Side-chain edits in a nanobody designed against a DUF3846 domain-containing protein

The target is a DUF3846 domain-containing protein from Eubacteriales: MMKNENTIKVLKIEPGKMPYEKEMVNDLEGIQAEVEGMFECVYLDNNCIAVVNEEGKLNGMELNRRIGNDIIAGPFFICGDSDDGEFISLTDEQMEVFASEFKDAPVFSGDEPEAQPRMIVTSFNY

The starting binder is a nanobody, numbered sequentially along its chain: QVQLVESGGGLVQAEGSLRLSCLVSGDNVRLRAIGWYRQAPGKQREFVARIIGGSIIDYADSVRGRFTISKDNSKKTLYLQMGSLQPEDTAVYYCRLDGPYNYWGQGTQVTVSS

All structures and all changes in binding described here come from computation, not from measurement.

The first variant carries R50->V in CDR2 of the binder. Following this edit, the binder is predicted to bind the target much more weakly. In the starting design, R50 hydrogen-bonds to the backbone of target F39, packs against that residue and forms a salt bridge with target E54. Valine is short and nonpolar, so it can replace neither polar interaction, and the variant yields no reliable model of the complex. The starting design remains the incumbent, meaning the best design so far.

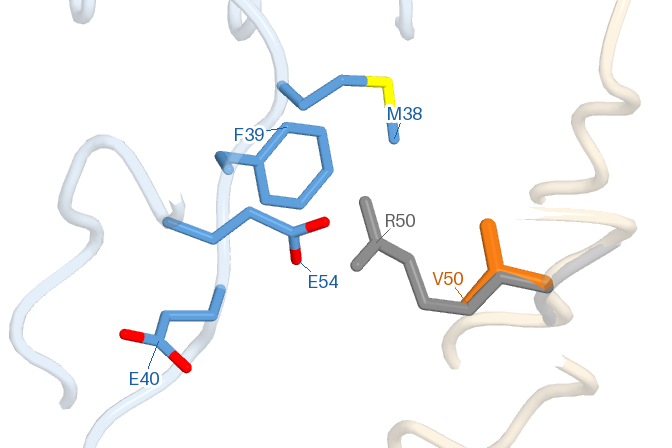
R50->V, laid onto the earlier design's pose beside target M38, F39, E40 and E54, with the old side chain in gray, the new one in orange and target residues in blue. The close-ups each come from a single predicted structure, whose polar contacts are dashed; a bond that most other predictions lack is treated as absent in the text.

For binding to the target, D98->G in CDR3 is predicted to be highly detrimental. Binder D98 makes a hydrogen bond to the backbone of target C41 and rests against C41 and Y43, both in a strand. With glycine, the binder cannot be placed with confidence. The aspartate side chain probably fixes CDR3 against this strand, and removing it may also loosen the loop. The edit is dropped.

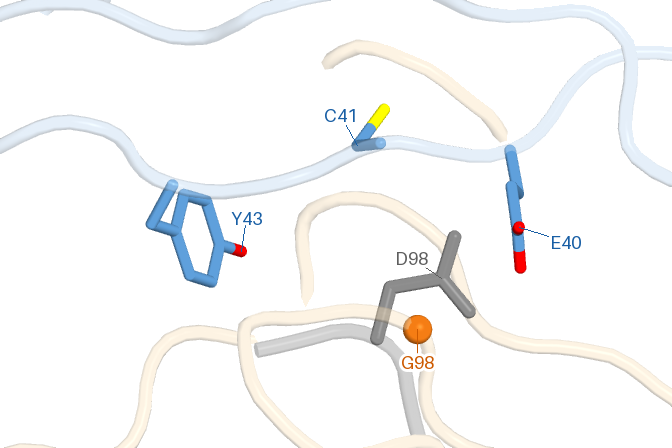
D98->G, with target E40, C41 and Y43.

The binder bearing R50->L is expected to engage the target far less tightly than the incumbent does. Leucine is longer than valine, but it also has no way to hydrogen-bond to the target F39 backbone or pair with target E54. Again no dependable pose emerges, which suggests that extra hydrocarbon does not substitute for the guanidinium group. R50 stays.

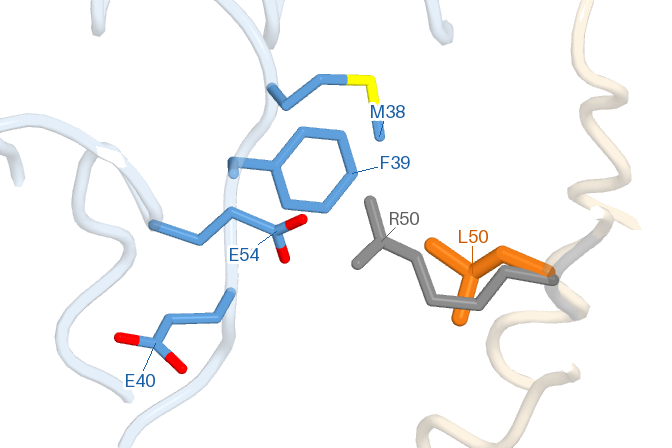
R50->L, laid onto the earlier design's pose, with target M38, F39, E40 and E54.

Our model suggests that G99->D in CDR3 severely hinders recognition of the target. Binder G99 forms a backbone-to-backbone hydrogen bond with target Y43, whereas the aspartate variant has no well-defined binding mode. Such a bond brings the main chains close together, and glycine may be needed either to leave room or to allow the local backbone shape. The incumbent is unchanged.

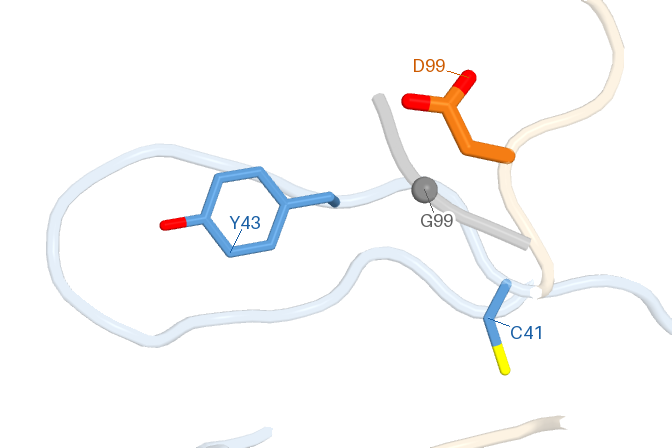
G99->D, with target C41 and Y43.

The edit D58->A in CDR2 makes predicted binding essentially no different. Binder D58 lies against L28 and hydrogen-bonds to Q32, both helical residues of the target. Alanine keeps the L28 contact and gives up the hydrogen bond, while binder S55 gains a hydrogen bond to target E86. The bond to Q32 may be worth little, or the new bond may offset its loss. With no clear gain, the edit is not carried forward.

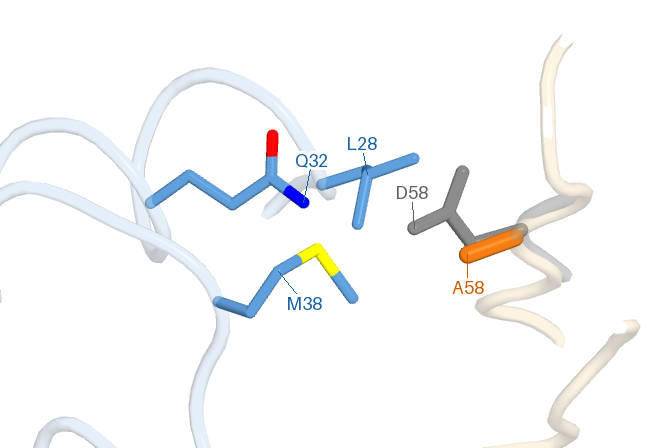
D58->A, with target L28, Q32 and M38.

With R32->N in CDR1, affinity for the target will probably decrease sharply. Binder R32 packs against target Y43, D81 and G85 and forms a salt bridge with D81. Asparagine still contacts Y43 and G85, but offers D81 only a neutral hydrogen bond. Binder G54 gains a backbone-to-backbone hydrogen bond with target G85, yet binder A33 loses its packing against target Y43, and the hydrogen bonds from binder Y37 to target E54 and from binder D58 to target Q32 disappear. These scattered changes suggest that the binder shifts when it lacks a long, positive side chain at this acidic patch. R32 is retained.

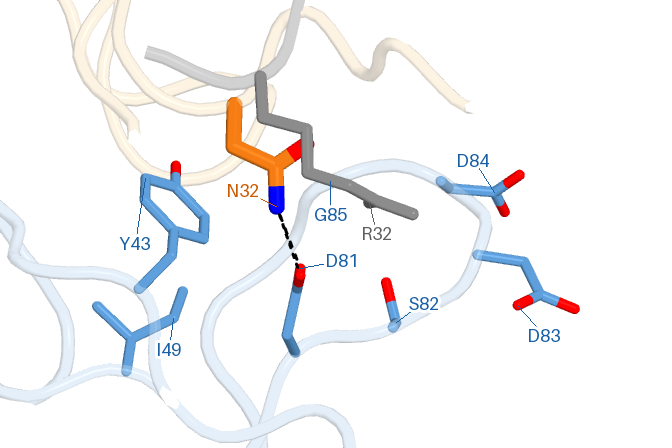
R32->N, with target Y43, I49 and D81 through G85.

Following G99->E, the binder is modelled as binding the target much more weakly. Glutamate holds its charge farther from the main chain than aspartate does, but this brings no rescue. The incumbent's backbone bond to target Y43 gives way to an uncertain pose, consistent with a position that tolerates side chains poorly. The variant is set aside.

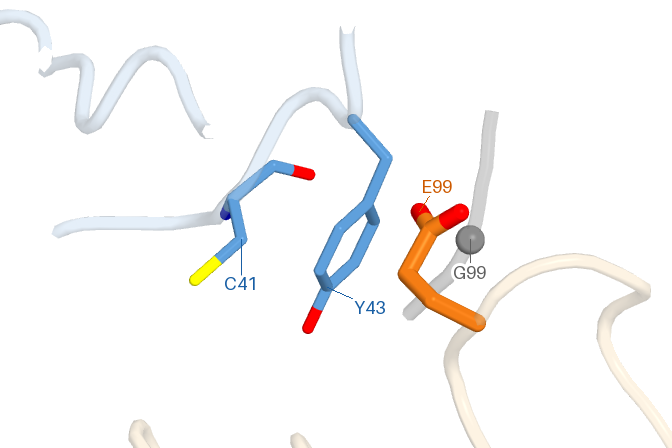
G99->E, with target C41 and Y43.

For binding to the target, I52->V in CDR2 is computed to be beneficial. Binder I52 packs against the aromatic strand residues F39 and F87 of the target, and valine contacts the same pair. The contacts alone therefore do not explain the gain. Valine keeps the branched, hydrophobic character with one carbon fewer, and may simply fit more easily against the rings. This variant becomes the incumbent, and V52 is carried forward.

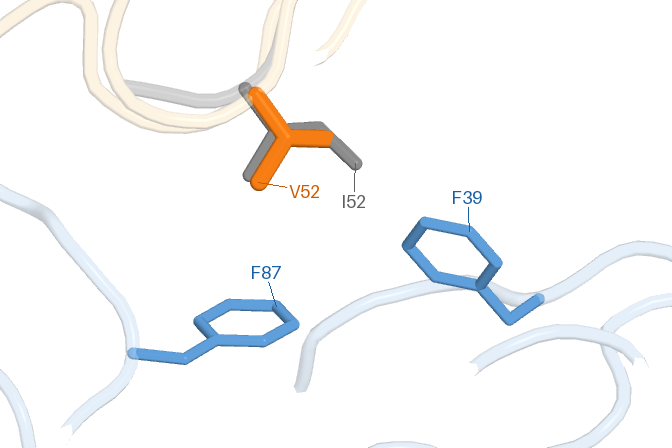
I52->V, with target F39 and F87.

The binder bearing G99->M is predicted to engage the target far less tightly than the incumbent does. Where glycine pairs its backbone with that of target Y43, methionine leaves the complex without a trustworthy structure. Because methionine is uncharged and flexible, the negative charge of aspartate and glutamate is unlikely to be the whole problem at this position. G99 stays.

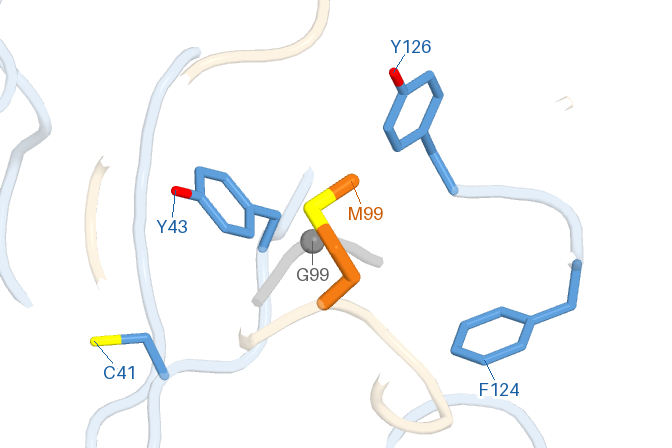
G99->M, with target C41, Y43, F124 and Y126.

Our model suggests that R50->Y strongly hinders recognition of the target. In the current incumbent, binder R50 packs against target F39 and hydrogen-bonds to its backbone. Tyrosine could in principle pack and donate a hydrogen bond too, yet no convincing pose is found. Its rigid, neutral ring is probably a poor stand-in for a flexible cation close to target E40 and E54. The edit is discarded.

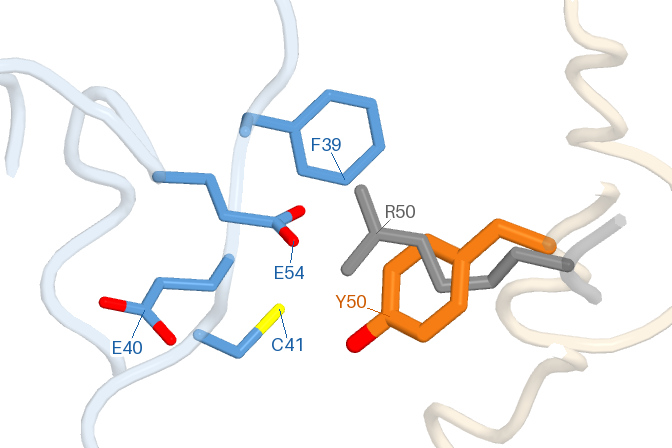
R50->Y, with target F39, E40, C41 and E54.

The edit D98->Q makes predicted binding much weaker. The incumbent's aspartate bonds to the target C41 backbone while lying against C41 and Y43, and the glutamine variant cannot be positioned reliably. Glutamine can form hydrogen bonds, but it is longer and uncharged. Taken with the glycine result, this suggests that the site depends on the particular reach or charge of aspartate. D98 is kept.

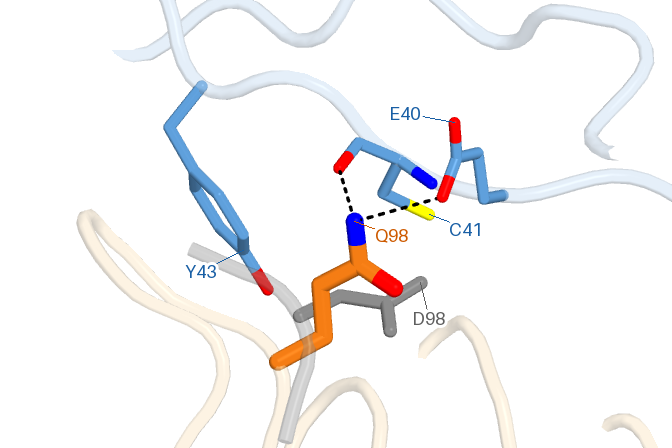
D98->Q, with target E40, C41 and Y43.

With G54->T in CDR2 of the binder, affinity for the target will probably increase. Binder G54 has no persistent contact with the target. Threonine packs against target E86 and hydrogen-bonds to it through both backbone and side chain. A hydroxyl group is a good partner for a carboxylate, and the gain plausibly comes from putting an idle position to use. The variant, with V52 and T54, becomes the incumbent.

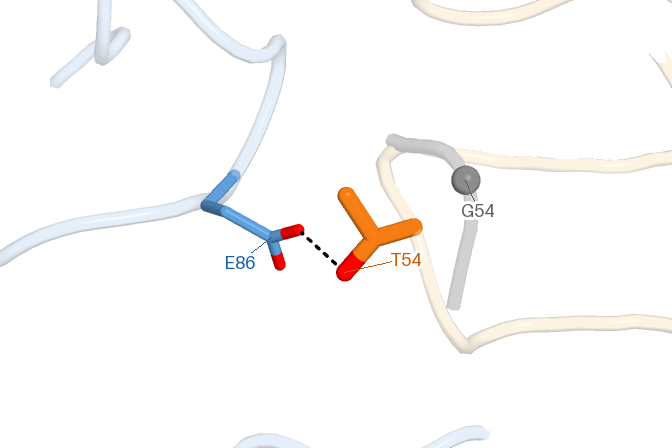
G54->T, with target E86.

Following R32->K, the binder is expected to bind the target more strongly. Lysine preserves arginine's salt bridge with target D81 and its packing against Y43, D81 and G85. It also contacts target D83 and hydrogen-bonds to the backbone of target S82. Unlike asparagine, it retains length and positive charge, and its smaller tip may settle better into this acidic turn. K32 joins V52 and T54 in the new incumbent.

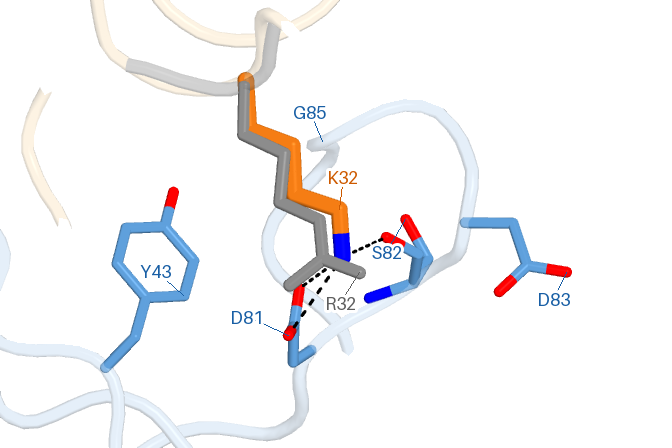
R32->K, with target Y43, D81, S82, D83 and G85.

For binding to the target, G99->S is predicted to be highly detrimental. Serine only grazes target C41 and Y43, and the backbone bond that glycine makes with Y43 is gone. Binder D98 also loses its packing against target Y43, binder N102 its hydrogen bond to target E40, and binder K32 its contact with target D83. Even a small side chain thus appears to disturb the seating of CDR3 on the target strand. The incumbent stands.

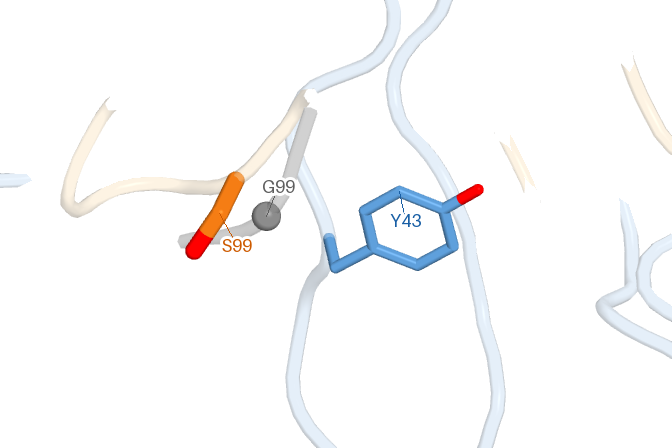
G99->S, with target Y43.

The binder bearing R50->L, now alongside K32, V52 and T54, is modelled as engaging the target far less tightly than the incumbent does. The edit removes the hydrogen bond to the target F39 backbone and the salt bridge with target E54, and the pose is once more uncertain. The gains made elsewhere do not seem to reduce the dependence on arginine, so R50 remains.

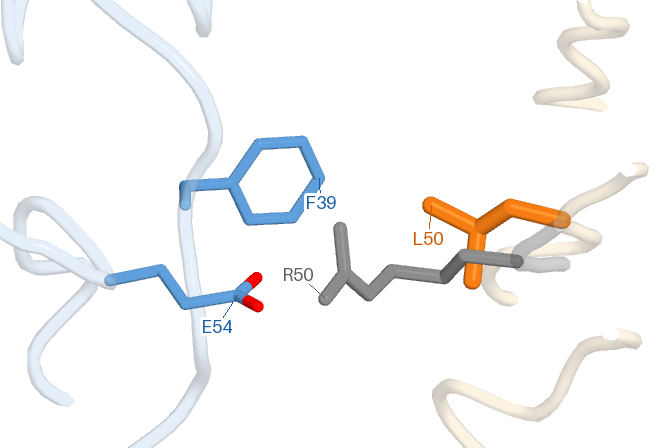
R50->L, with target F39 and E54.

Our model suggests that R50->W greatly hinders recognition of the target. Tryptophan does give a bound pose, packing against target F39, E40 and C41. However, it makes neither arginine's hydrogen bond to the F39 backbone nor its salt bridge with target E54. Broader packing apparently cannot pay for the lost polar interactions, and the edit is not adopted.

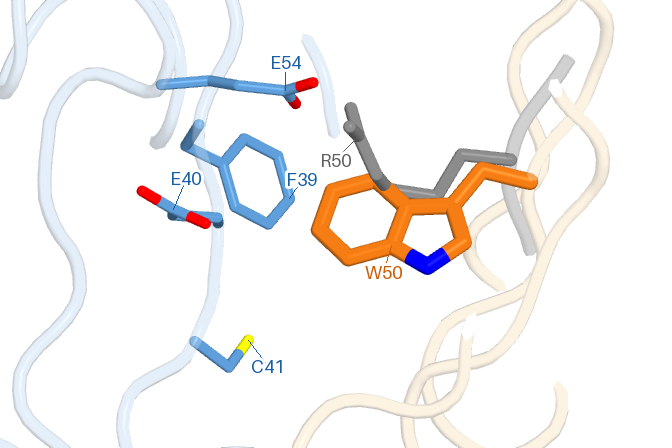
R50->W, with target F39, E40, C41 and E54.

The best design overall combines I52->V, G54->T and R32->K. It has a confidently modelled interface and is predicted to bind much more strongly than the starting design.

Its sequence is: QVQLVESGGGLVQAEGSLRLSCLVSGDNVRLKAIGWYRQAPGKQREFVARIVGTSIIDYADSVRGRFTISKDNSKKTLYLQMGSLQPEDTAVYYCRLDGPYNYWGQGTQVTVSS

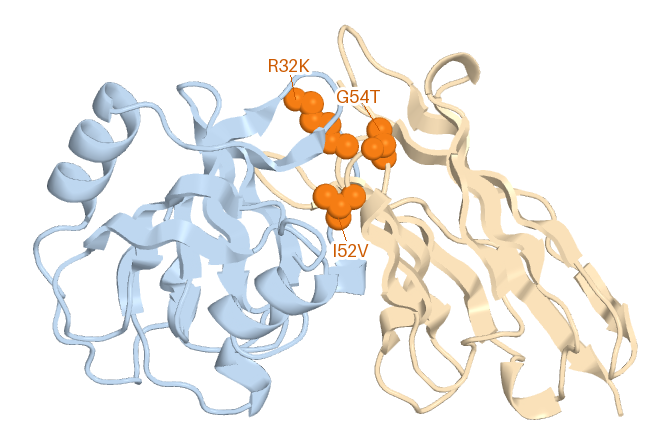
The final complex, with the target in pale blue, the binder in pale orange and the side chains that differ from the start as orange spheres.

The predictions favor a binder that is anchored to the backbone of the target strand from F39 to Y43. Binder positions 50, 98 and 99 appear to carry this attachment: arginine at 50 for the F39 backbone and nearby target E54, aspartate at 98 for the C41 backbone, and glycine at 99 for backbone pairing with Y43. Around this core, they favor a long cation at binder position 32, preferably lysine, facing target D81; a compact hydrophobic valine at 52 against target F39 and F87; and a hydrogen-bonding threonine at 54 beside target E86. Binder position 58 accepts either aspartate or alanine.

Other contacts in the final model were not tested by any edit. They include binder R96 with target E40 and E54, binder Y37 with target E54, binder N102 with target E40, binder R30 with target D83, and binder R45 and W104 with target I120. On the predicted evidence, the changes to avoid are aliphatic or aromatic replacements for binder R50, glycine or glutamine in place of D98, a short neutral residue at position 32, and a side chain at position 99, even one as small as serine's.